The surface we are looking at belongs to a GIY-YIG nuclease family protein from Pseudoalteromonas. It is mostly helical, bordered by a strand and loops, and mixes hydrophobic side chains with charged ones. Covering it is a three-helix minibinder of 67 residues.

Here is the target: MDTDRGTNIYLYVLKLQNSKLYVGQSIEPEKRIKAHFKGKGSAWTRLFPPIEIIKQWDSTFTDWKLAEVEENLITLTLMQKFGWKNVRGGYWSNIDENSTFKGLQKHISLIKEFGLNINDVC

And here is the starting binder: SKEERKKELVRKILKYIRPRFEAILDGRPESEDAQRAYLETAREVQELAEESGSDESLFELLAKVAQ

Backbone model:
């Protein structure tokens, strides 16, 4: 018997050329990731083509608003580890560095509340 | 209070949601307790989203509390 539960949203992280990373979400992750590999996924993954899937997994969320929180948190966590200029995803999917920096500054209080330290653009 | 509840959720997200995806990305196994805590936290976040009843992003709601 089917439930009223919606379709599960998957999260994924791609390794791209030049040591770049992409974080995404999709209800059809295999199809979405294939589009990235074909240069039809996003501006970031077209600029830095994917070379491998690091991981994809079931978020267990069916609501995009819930998955967005986790997607954003993953993006910020990877920005802390690898440098914010090298990672795009969630709210910070614009390839333009100035726009991404401003977007990070807009949420700096929540980033700090999450206990994350993303290197200032020095 | 509503503000204190939202701050508690931010702490729970860090305590239970962040460790799960870090374990997955590191290739580490998850315990049954960690999986349960993740699902319970996810349910609480979903309840918050349902209570707001707005089109506003849940991430933005949490951002306002953190200011």
């Amino acid at each position: 018997m089917d439930t009223d539960r919606g379709t599960n949203i998957y999260l994924y992280v791609l390794k791209l050329q030049n040591s770049k990373l992409y974080v995404g979400q999709s209800i059809e992750p295999e199809k979405r990731i294939k589009a990235h590999f074909k240069g039809k996924g996003s501006a970031w993954t077209r600029l830095f083509p994917p070379i491998e899937i690091i991981k994809q997994w079931d978020s267990t969320f069916t609501d995009w608003k819930l998955a967005e929180v986790e997607e954003n948190l993953i993006t910020l966590t990877l920005m802390q580890k690898f440098g914010w200029k090298n990672v795009r995803g969630g709210y910070w999917s614009n390839i333009d560095e100035n726009s991404t920096f401003k977007g990070l500054q807009k949420h700096i209080s929540l980033i700090k509340e999450f206990g994350l330290n993303i290197n200032d653009v020095c | 209070s509503k503000e204190e509840r939202k701050k508690e959720l931010v702490r729970k997200i860090l305590k239970y949601i962040r460790p799960r995806f870090e374990a997955i990305l590191d290739g580490r196994p998850e315990s049954e307790d960690a999986q349960r805590a993740y699902l319970e936290t996810a349910r609480e976040v979903q309840e918050l989203a349902e209570e707001s009843g707005s089109d506003e992003s849940l991430f933005e709601l949490l951002a306002k509390v953190a200011q």

Every structure and effect on binding here is a computed prediction, plausible perhaps, but never measured.

## Variant 1: A66L

We begin in the binder's third helix, where Ala66 rests against the target's Leu110 and Glu113. With leucine there, the design scores far above the start, and we keep the edit.

Leucine touches the same neighbours, probably covering them more fully. Elsewhere, binder Arg11 gains a salt bridge to target Glu113, while some first-helix packing shifts.

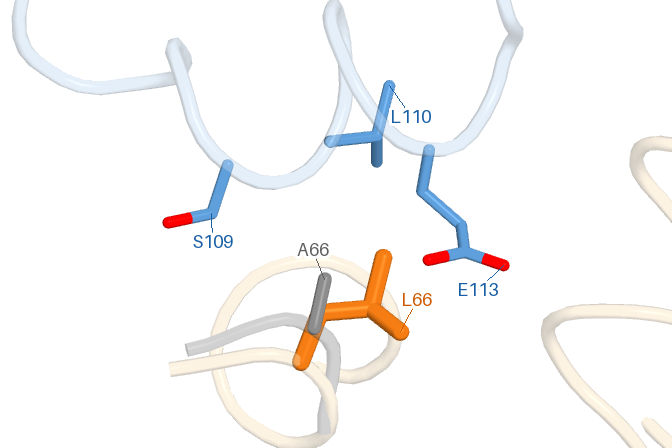
A66L beside target Ser109, Leu110 and Glu113, with the old side chain gray, the new one orange and the target's residues blue. These views use one predicted model apiece and draw its polar contacts as dashes; the text goes by what most predictions agree on, which may be fewer bonds.

## Variant 2: E4A, R20K and A37R

Binder Glu4 and Ala37 have no lasting target contact. Arg20 hydrogen-bonds to the target backbone at Asp58 and Ser59 and forms a salt bridge with Glu70. The modelled interaction gets stronger, so these edits join A66L in the best design so far.

Lys20 keeps the salt bridge and the Ser59 bond, and now also packs against Glu70. Binder Ile24 and Tyr38 gain hydrogen bonds to target Lys55 and Glu70, respectively. Since the edits arrive together, we cannot credit any one.

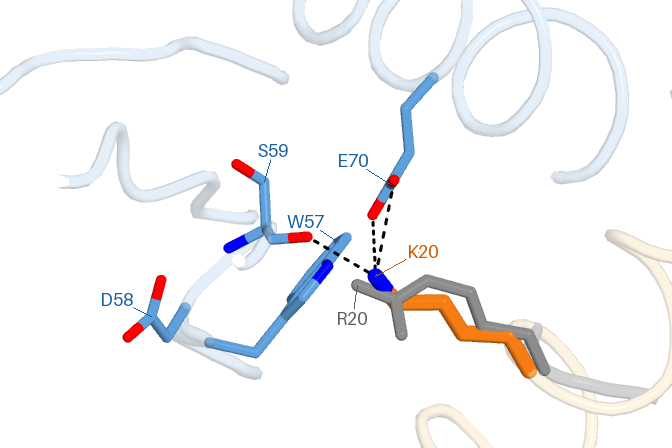
R20K with target Trp57, Asp58, Ser59 and Glu70.

## Variant 3: A63E

Binder Ala63 lies against target Leu110. Glutamate here scores far below the best design so far.

It gains a hydrogen bond to target His107, but the cost of crowding a charge against leucine may outweigh that.

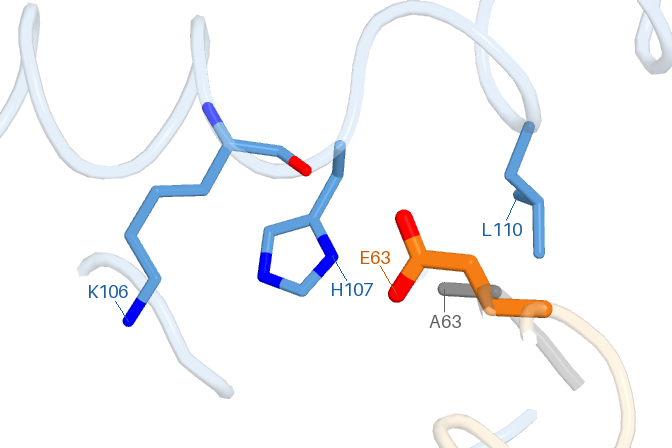
A63E near target Lys106, His107 and Leu110.

## Variant 4: I17H

In the binder's first helix, Ile17 meets target Glu70, Leu73 and Phe114. Histidine makes the modelled interaction much weaker.

The ring hydrogen-bonds to target Glu70, Thr77 and the backbone of Leu73. Presumably these bonds do not repay taking a polar group out of water and into a largely hydrophobic site.

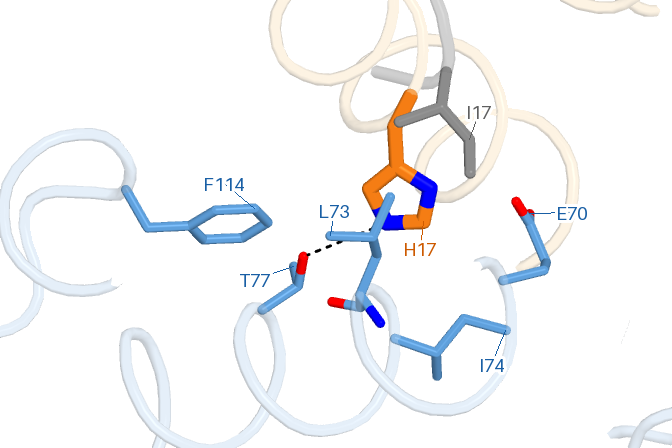
I17H among target Glu70, Leu73, Ile74, Thr77 and Phe114.

## Variant 5: I24Y

Binder Ile24 sits on the target's strand, touching Lys55 and Trp57, with a backbone hydrogen bond to Lys55. The tyrosine variant scores far below the best design so far.

Its placement is too uncertain to read contacts from. The ring may simply be too bulky here.

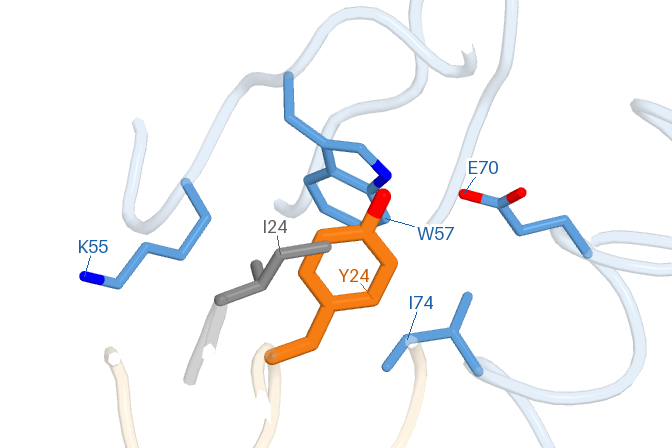
I24Y laid onto the earlier design's pose, with target Lys55, Trp57, Glu70 and Ile74.

## Variant 6: S57P, L58F and F59Q

Binder Ser57 hydrogen-bonds to target Glu68 and Tyr91, and Leu58 touches target Lys65, Leu66 and Val69. Phe59 nestles among target Val69, Asn72, Leu73, Tyr91, Trp92, His107 and Leu110. Changing all three greatly weakens the modelled interaction.

No reliable arrangement emerges. Losing a hydroxyl, adding bulk and removing an aromatic anchor could each contribute.

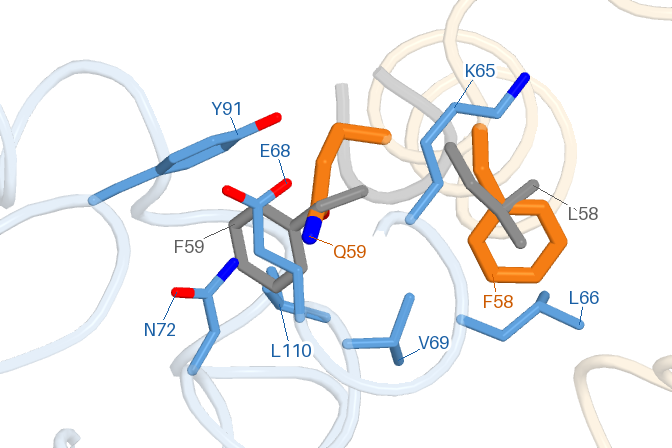
F59Q and L58F with target residues including Lys65, Val69, Tyr91 and Leu110.

## Variant 7: I17H, F21V and A63E

Two familiar edits accompany a change at binder Phe21, which contacts target Glu70, Leu73, Ile74 and Phe114. The combination scores far below the best design so far.

Val21 reaches only target Ile74 and Thr77. Both other edits hurt alone, so valine's share is unknown.

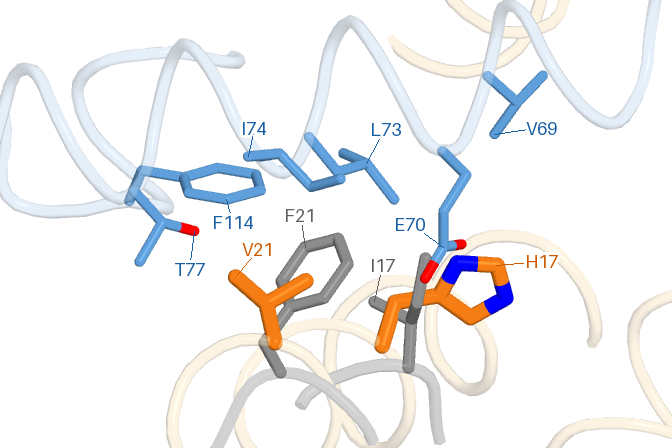
F21V and I17H facing target Glu70, Leu73, Ile74, Thr77 and Phe114.

## Variant 8: A42F

In the binder's second helix, Ala42 touches target Phe61. With phenylalanine, the modelled interaction becomes far weaker.

The ring also reaches target Leu66 and Val69, but binder Lys20 loses its bond to the target backbone and binder Phe21 shifts. The added bulk probably disturbs how the binder sits.

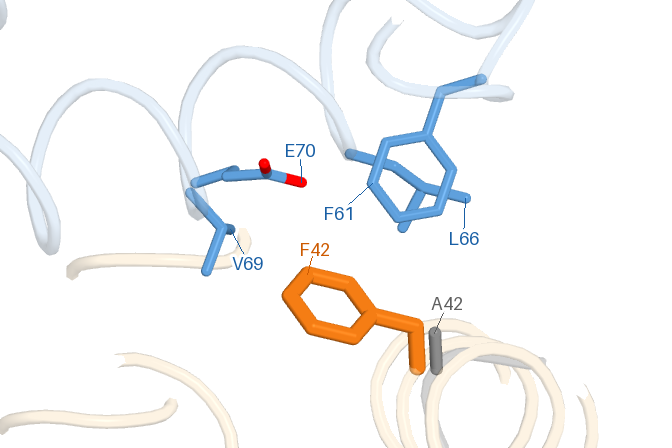
A42F against target Phe61, Leu66, Val69 and Glu70.

## Variant 9: I24Y, A42F and A49H

Now the aromatic edits beside the target's strand and Phe61 come with a change at binder Ala49, which has no regular target partner. This scores far below the best design so far.

Tyr24 loses target Trp57 and the backbone bond to Lys55, while His49 finds no stable contact. The aromatic edits, each harmful alone, are the likely cause.

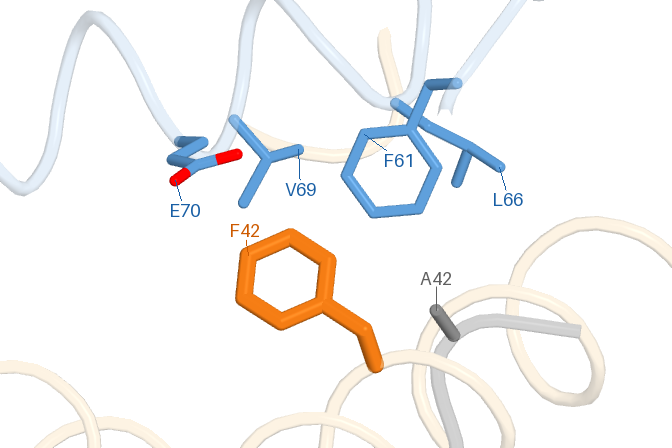
A42F with target Phe61, Leu66, Val69 and Glu70.

## Variant 10: F59L

We return to binder Phe59, in its pocket between the target's helices and the Tyr91 loop. Leucine leaves the modelled interaction much weaker.

It keeps target Val69, Asn72 and Leu110 but loses Leu73, Tyr91, Trp92 and His107. Being hydrophobic is apparently not enough, and the pocket seems to need the ring's breadth.

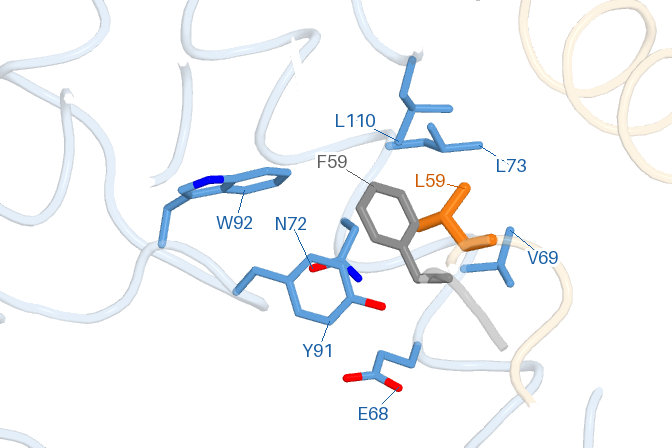
F59L amid target Val69, Asn72, Leu73, Tyr91, Trp92 and Leu110.

## Variant 11: I17H, A49H and F59L

Binder Ile17 and Phe59, which both touch target Leu73, change along with the unengaged Ala49. The result scores far below the best design so far.

His49 meets target Lys65. Leu59 now holds target Tyr91 and Trp92 but loses Val69, suggesting again that it cannot span the pocket. His17 may add to the cost.

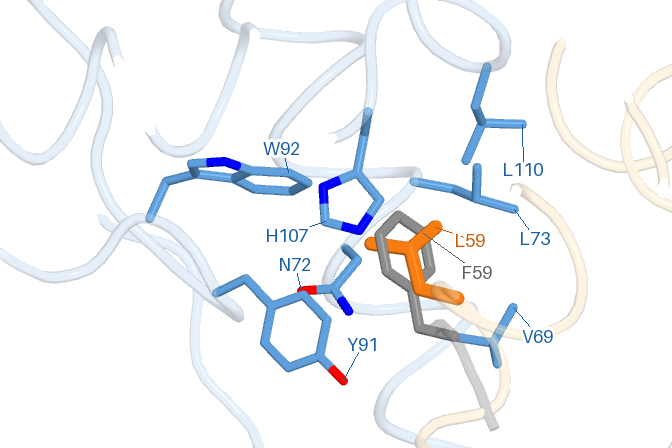
F59L with target residues including Val69, Tyr91, Trp92 and His107.

## Variant 12: Y38E

Binder Tyr38 leans on target Phe61 and hydrogen-bonds to Glu70. With glutamate, the modelled interaction weakens sharply.

The binder cannot be placed with confidence. Plausibly, it suffers both from losing the ring and from pointing one acid toward another.

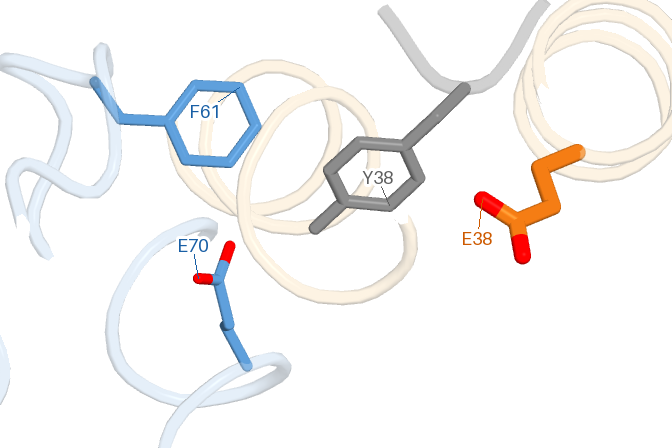
Y38E laid onto the earlier design's pose, beside target Phe61 and Glu70.

## Variant 13: A49H

Here binder Ala49, with no consistent target contact, changes alone. The variant scores about level with the best design so far and is not kept.

His49 touches target Lys65, while binder Ser57 loses its bond to target Glu68. This suggests that the earlier combinations containing A49H suffer from their other edits.

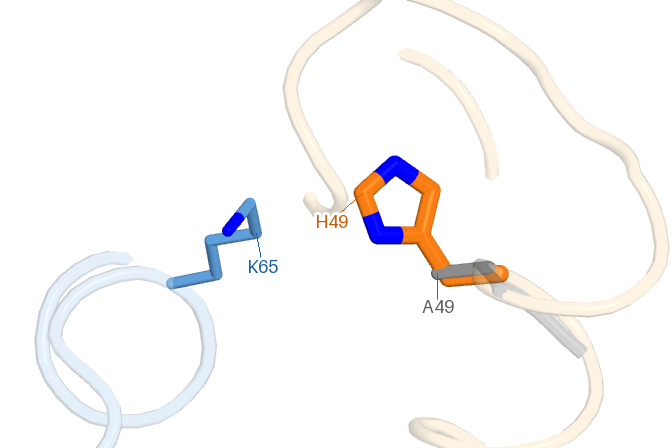
A49H next to target Lys65.

## Variant 14: I17H, F21V and A42F

Binder Ile17 and Phe21 share target Leu73 and Phe114, and Ala42 faces target Phe61. Edited together, they give a far weaker modelled interaction.

His17 makes hydrogen bonds and Phe42 spreads further, but Val21 loses both shared partners. Shrinking that side chain evidently does not rescue two individually harmful edits.

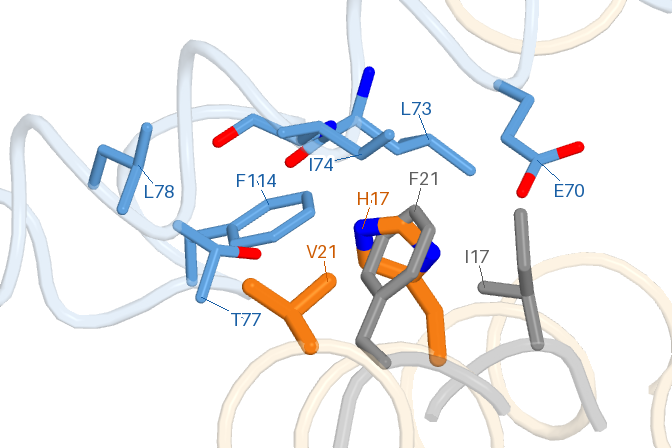
I17H and F21V with target residues including Leu73, Ile74, Thr77 and Phe114.

## Variant 15: L25G, L39F and L58N

Binder Leu25 touches target Ile74 and Leu78, Leu39 touches target Phe61, and Leu58 covers target Lys65, Leu66 and Val69. Replacing them scores far below the best design so far.

The predicted arrangement is unreliable. Glycine and asparagine both remove hydrophobic surface, and glycine can loosen a helix, but we cannot separate the three edits.

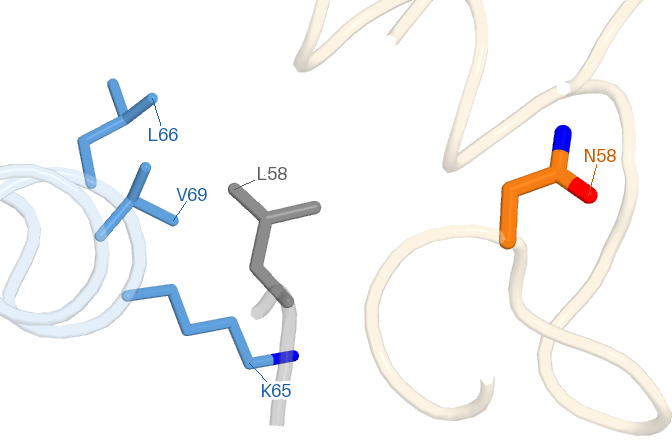
L58N laid onto the earlier design's pose, near target Lys65, Leu66 and Val69.

## Variant 16: L66I

The binder's Leu66, lying on target Leu110 and Glu113, becomes its isomer. The modelled interaction gets much weaker.

Isoleucine keeps both neighbours and adds target Ser109, so local contacts do not explain the drop. Branching nearer the backbone may suit the helix less well, and some first-helix contacts rearrange.

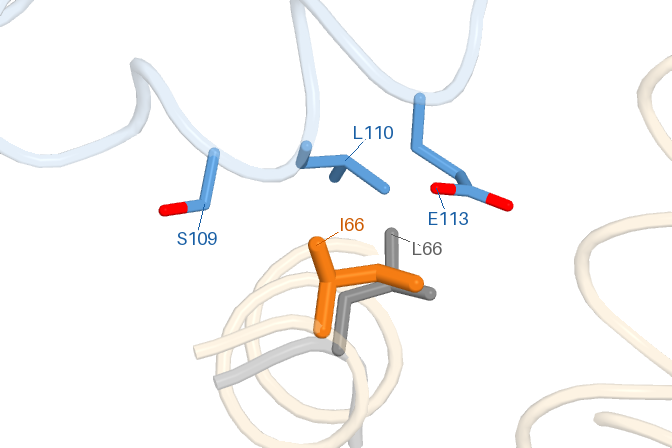
L66I beside target Ser109, Leu110 and Glu113.

## What this target wants

The best design overall is variant 2, carrying E4A, R20K, A37R and A66L. It scores far above the start, with a confidently predicted interface.

Here is its sequence: SKEARKKELVRKILKYIRPKFEAILDGRPESEDAQRRYLETAREVQELAEESGSDESLFELLAKVLQ

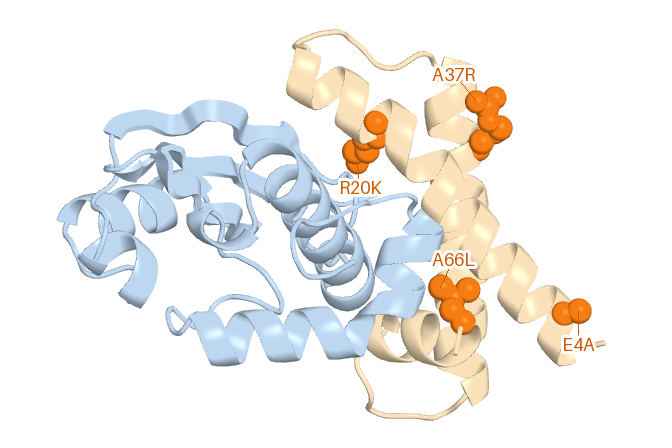
The final complex, with the target pale blue, the binder pale orange and side chains that differ from the start as orange spheres.

The predictions favor a closely fitted hydrophobic core. On the binder, that means phenylalanine at 59 for the pocket by target Tyr91 and Trp92, leucine at 66 over target Leu110, and isoleucine at 17 against target Leu73 and Phe114. Binder Phe21, Leu25, Leu39 and Leu58 extend this surface, though none is tested alone.

Around that core, they favor binder Ile24 on the target's strand, Tyr38 between target Phe61 and Glu70, and small side chains at binder positions 42 and 63. The best design also pairs its Lys20 and Arg11 with target Glu70 and Glu113.

They argue against giving the binder histidine at 17, glutamate at 38 or 63, large rings at 24 or 42, leucine at 59 or isoleucine at 66. On this surface, extra contacts and hydrogen bonds seem to count for little unless the side chain also fits.